Substitutions in a nanobody against a Neolewinella agarilytica protein

The target is the Por secretion system C-terminal sorting domain-containing protein from Neolewinella agarilytica.

Target sequence: MVNINFTAEASGEAVLSLTDMMGRTISQRSLQVTEGLQTQTVDLSNTASGAYLLRVNVDGRQMVKRIVRQ

Starting nanobody, numbered sequentially: QVQLQESGGGTVQPGGSLKLSCSAAPERTFGIEVMGWFRQAPGQEREFVAGIDLRGGSTYYADSVKGRFTISRDNAMNAVYLQMNSVKAEDTAVYYCAAVDLSRVLSSSDLYAYWGQGTQVTVSS

All structures and changes in binding described here are computed predictions that no measurement has confirmed.

Problem 1. The starting nanobody cannot be placed reliably on the target, so its contacts are unknown. What comes of changing S to N at position 107, in its CDR3 loop? Solution. The prediction puts the two level, and the start remains the working design. Binder N107 finds no lasting partner on the target.

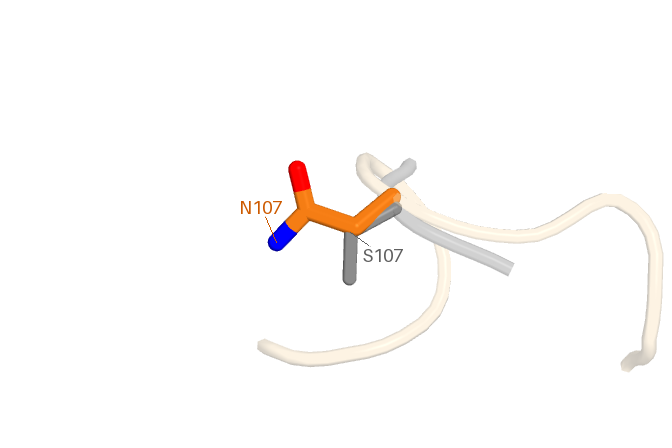
S to N at position 107, with the old side chain gray and the new one orange; target residues, blue in other close-ups, are too distant to be drawn. Here and below, any dashes link polar atoms that lie close in one sampled model; the text follows the consensus of the predictions, so the two can differ.

Problem 2. The contacts of binder G56, in CDR2, are also unknown. How does G to R at position 56 fare? Solution. It comes out behind in the prediction and is dropped. There is still no dependable model of the complex to say why.

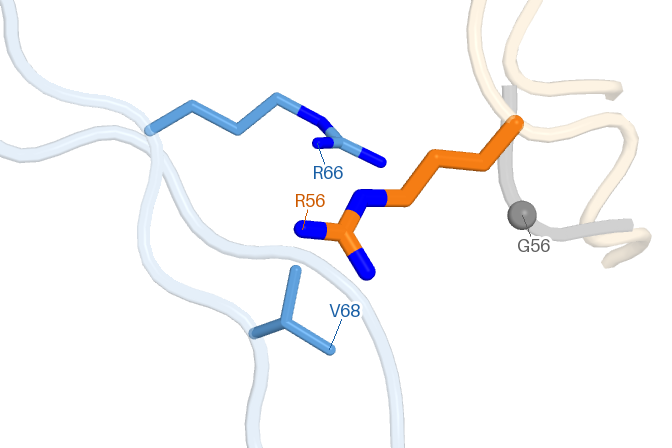
G to R at position 56, with target R66 and V68.

Problem 3. What about R to Q at binder position 55, another CDR2 site with no known partner so far? Solution. The predicted result is about even, so arginine stays. The placement of the nanobody remains uncertain without this charge.

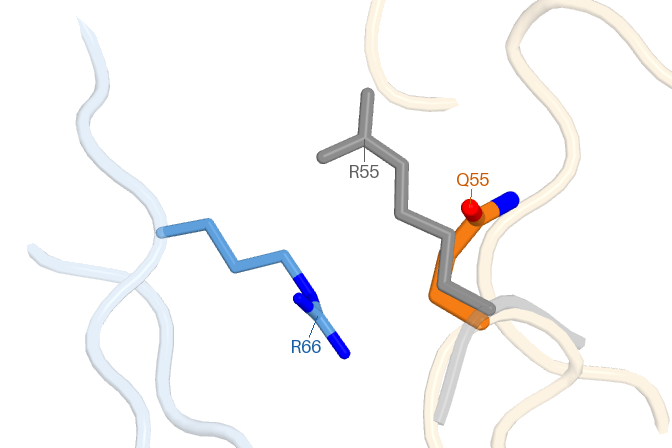
R to Q at binder position 55, with target R66.

Problem 4. Binder L102, in CDR3, likewise has no contacts that can be assigned. What does L to V at position 102 do? Solution. Valine comes out ahead in the prediction and enters the working design. The nanobody now has a defined placement, with V102 against target V64. The shorter hydrophobic side chain probably lets the loop settle onto that target strand.

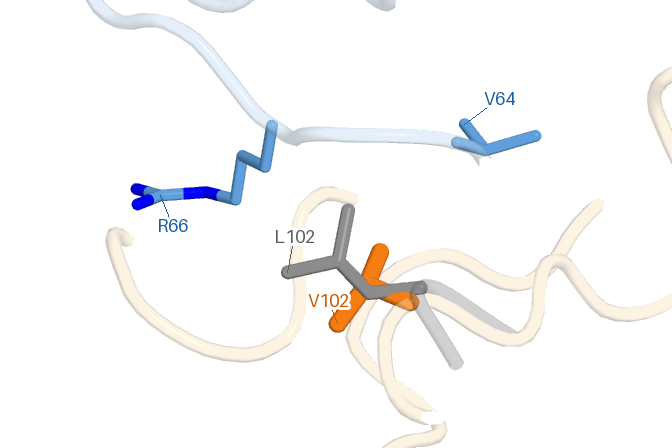
L to V at position 102, with target V64 and R66 and the old binder overlaid on the new pose.

Problem 5. In CDR3, binder S109 hydrogen-bonds through its backbone to target R55. What follows from S to Q at position 109? Solution. The design moves ahead in the prediction, and Q109 is carried forward. It keeps the backbone bond and adds hydrogen bonds to target N57 and the backbone of target G60. Binder S107 and the backbone of binder V105 also gain bonds to target R61. Glutamine's longer reach likely brings its amide to polar groups that serine misses.

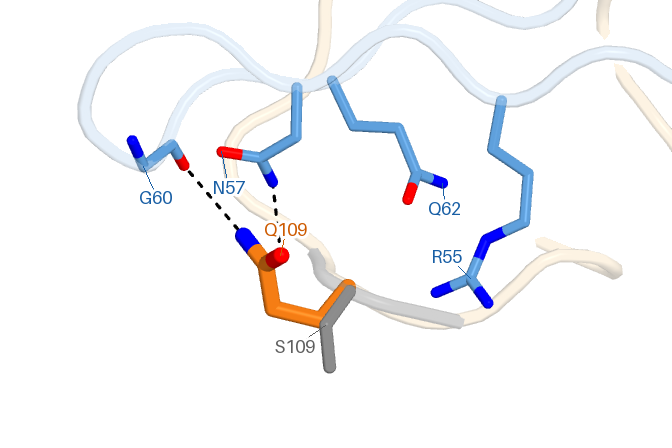
S to Q at position 109, with target R55, N57, G60 and Q62.

Problem 6. Binder R55 rests against target R66 despite their like charges, while binder Q109 bonds to target R55, N57 and G60. What happens with R to S at position 55 together with Q to R at position 109? Solution. The pair falls behind in the prediction, and neither is kept. S55 only grazes target R66, and R109 retains just the backbone bond to target R55. Lost packing and hydrogen bonds may outweigh any relief from repulsion, though the two substitutions cannot be judged separately.

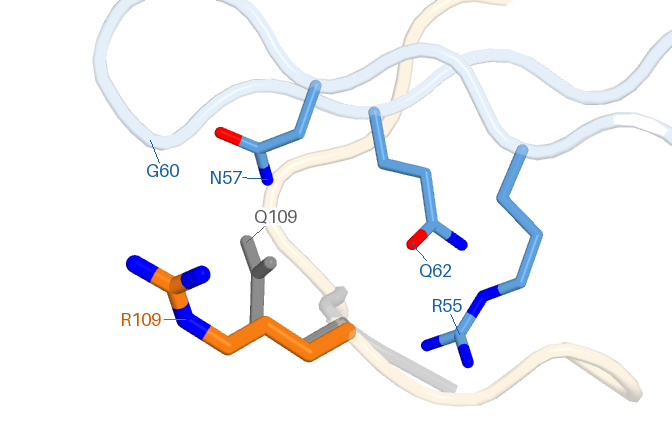
Q to R at position 109, with target R55, N57, G60 and Q62.

Problem 7. Binder D53, in CDR2, lies against target A51 and R66 and forms a salt bridge with the latter. What is the effect of D to Q at position 53? Solution. It comes out far behind in the prediction, so D53 stays. The complex can no longer be modelled with confidence. A neutral amide cannot replace the salt bridge, which suggests that this charge pair anchors CDR2.

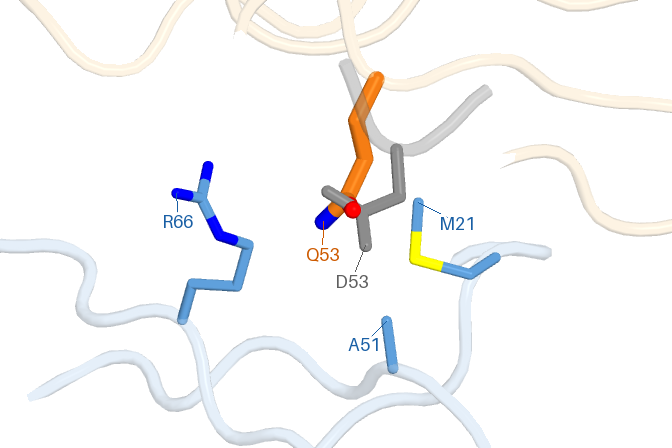
D to Q at position 53, with target M21, A51 and R66.

Problem 8. In CDR1, binder V34 touches M21 in a target loop. How does V to W at position 34 compare? Solution. The prediction leaves tryptophan far behind, and valine is retained. No reliable placement emerges, perhaps because the large ring cannot fit where valine meets the methionine.

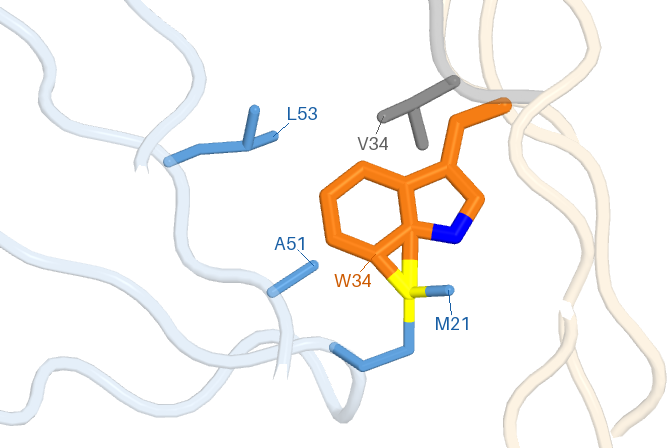
V to W at position 34, with target M21, A51 and L53.

Problem 9. Binder G56 brushes target R66, and binder S108, in CDR3, has only slight contact with target Q62. What comes of G to D at position 56 plus S to Y at position 108? Solution. This design lands far behind in the prediction and is discarded. Its position on the target becomes uncertain. Losing glycine's flexibility or adding tyrosine's bulk could be responsible, but neither is tested alone.

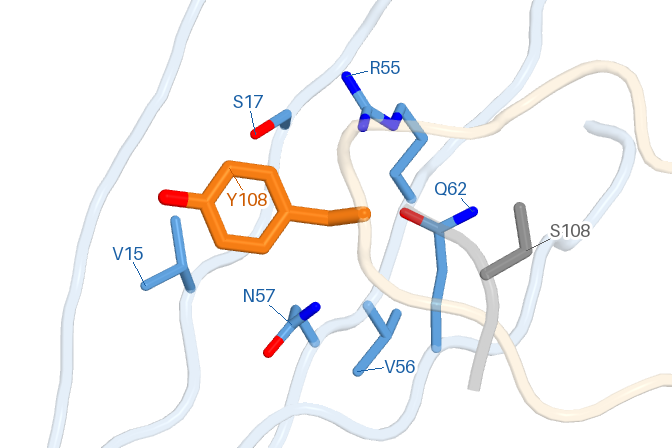
S to Y at position 108, overlaid on the earlier pose, with target residues including R55, N57 and Q62.

Problem 10. Binder Y112, in CDR3, hydrogen-bonds to the backbone of target M21. Where does Y to T at position 112 leave the design? Solution. It is far behind in the prediction, and tyrosine stays. The model gives no trustworthy complex. Threonine also has a hydroxyl, but is probably too short to deliver it to the same spot.

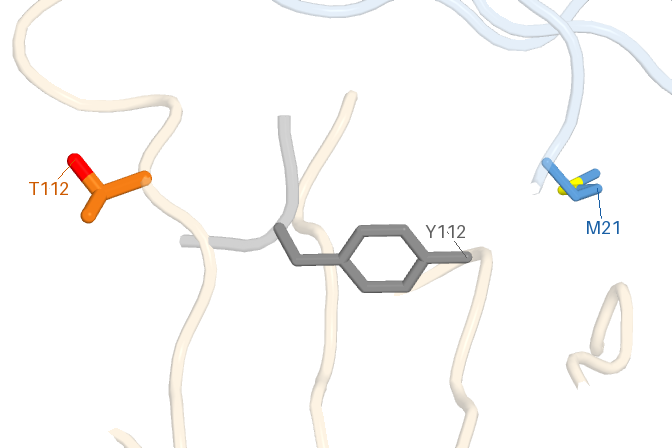
Y to T at position 112, overlaid on the earlier pose, with target M21.

Problem 11. Binder S58, in CDR2, makes no consistent contact with the target. What does S to F at position 58 bring? Solution. The two come out about level in the prediction, leaving the working design unchanged. F58 lies against target G50, A51 and V68. These added contacts do not explain the lack of a gain.

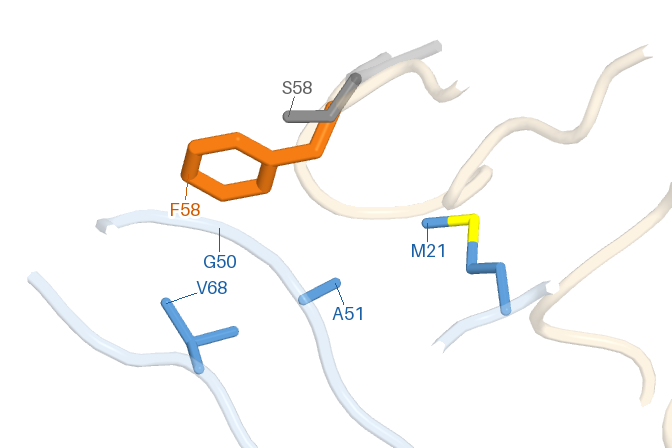
S to F at position 58, with target M21, G50, A51 and V68.

Problem 12. In CDR3, binder V105 sits against target E9, R61 and M63, and its backbone bonds to R61. What happens with V to T at position 105? Solution. Neither pulls ahead in the prediction, so valine remains. Threonine preserves all these contacts, suggesting that their shared branched shape matters more here than polarity.

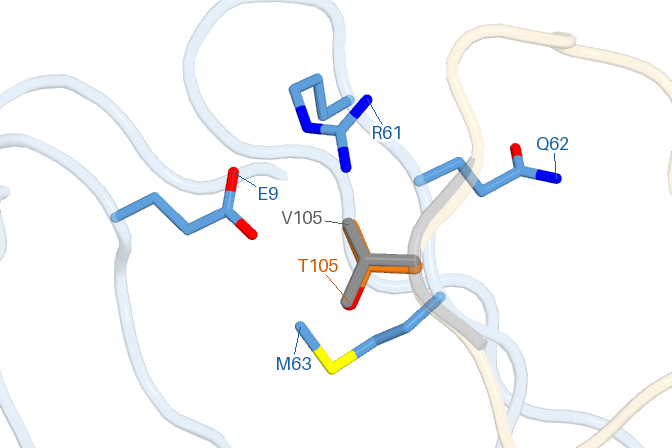
V to T at position 105, with target E9, R61, Q62 and M63.

Problem 13. Binder S108 only skims target Q62. What is the result of S to A at position 108? Solution. Alanine comes out behind in the prediction and is not adopted. Its backbone bonds to that of target G60, but binder Q109 loses its bonds to target N57 and G60, and binder S107 loses its bond to target R61. Serine may therefore help indirectly, by holding the loop in a shape that suits its neighbours.

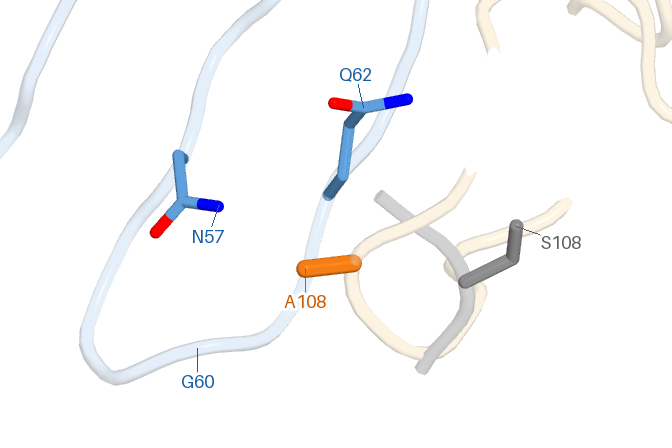
S to A at position 108, with target N57, G60 and Q62.

Problem 14. In the working design, binder S107 hydrogen-bonds to target R61. How does S to H at position 107 fare? Solution. The prediction is roughly a tie, and serine is kept. Histidine leans against R61 in place of bonding to it, and the backbone bond from binder V105 to R61 also disappears. The new packing may compensate, or those bonds may contribute little.

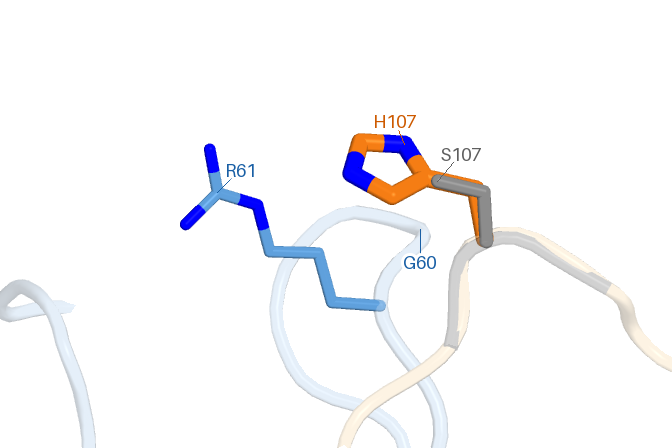
S to H at position 107, with target G60 and R61.

Problem 15. The side chain of binder Y112 bonds to the target's M21 backbone. What follows from Y to E at position 112? Solution. Glutamate trails far behind in the prediction and is rejected. The nanobody no longer docks convincingly. A carboxylate normally cannot donate a hydrogen bond as tyrosine's hydroxyl can, and losing the ring may matter too, as with threonine.

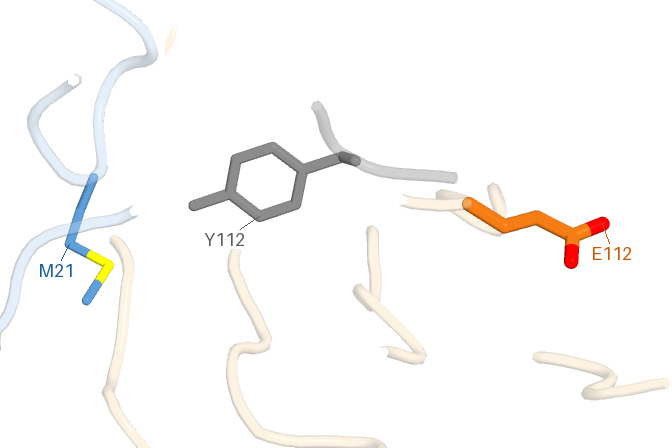
Y to E at position 112, overlaid on the earlier pose, with target M21.

Problem 16. Binder V102 contacts target V64. With Q109 now present, what does V to L at position 102 do? Solution. The reversal comes out far behind in the prediction, so V102 stays. Leucine touches target L53 and V64, and the nanobody shifts. Binder E33 gains a salt bridge with target R66, and binder L106 meets target Q62 and M63. However, binder D53 loses its packing against target A51 and R66, and binder V100 leaves target L53. The larger side chain seems to push the interface into a less favorable arrangement.

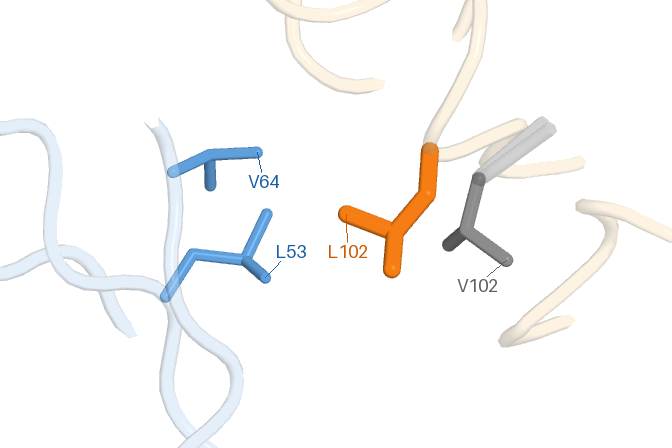
V to L at position 102, with target L53 and V64 and the old binder overlaid on the new pose.

Problem 17. Binder R55 lies against the similarly charged target R66, and binder L106, in CDR3, bonds backbone to backbone with target Q62. What comes of R to L at position 55 together with L to S at position 106? Solution. The pair comes out ahead in the prediction, and both join the working design. L55 still packs against R66 and S106 keeps the backbone bond, though binder S107 loses its bond to target R61. Leucine plausibly removes repulsion while preserving contact that serine at 55 largely gives up, but neither substitution can be credited alone.

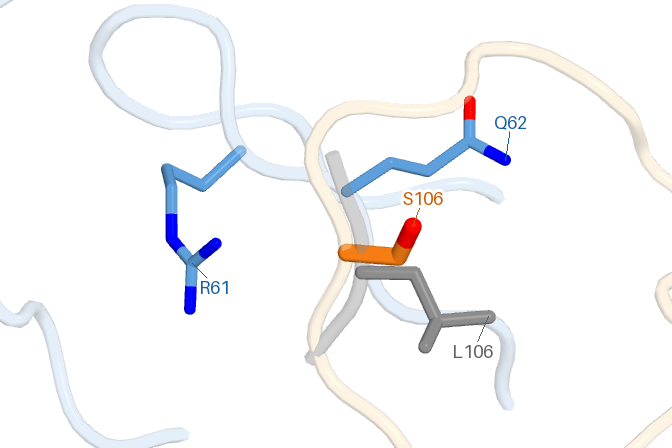
L to S at position 106, with target R61 and Q62.

The best design overall carries L55, V102, S106 and Q109. It comes out far ahead of the start in the prediction, with an interface modelled at moderate confidence.

Final sequence: QVQLQESGGGTVQPGGSLKLSCSAAPERTFGIEVMGWFRQAPGQEREFVAGIDLLGGSTYYADSVKGRFTISRDNAMNAVYLQMNSVKAEDTAVYYCAAVDVSRVSSSQDLYAYWGQGTQVTVSS

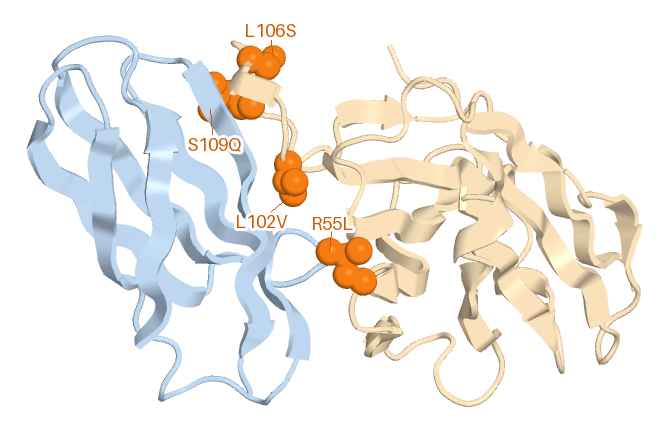
The whole final complex, with the target pale blue, the binder pale orange and side chains that differ from the start as orange spheres.

The predictions favor a binder that covers the target's hydrophobic strand residues and pairs with the polar groups around them. Binder V100 and L111 cover target L53 and V64, and position 102, also against V64, does best with compact valine. Binder V34, F48 and Y60 gather around target M21, whose backbone bonds to Y112. Position 109 favors glutamine, which reaches target N57, while the backbones of binder S106 and D110 hold target Q62. At target R66, the favored arrangement is an acidic D53, possibly helped by an uncharged leucine at binder position 55.

The predictions argue against extra bulk such as tryptophan at binder position 34 or leucine at 102, against losing the charge at 53, and against threonine or glutamate in place of Y112. S108 is worth keeping despite its slight direct contact. Binder positions 58, 105 and 107 tolerate the substitutions tried, but added contact alone does not ensure stronger predicted binding.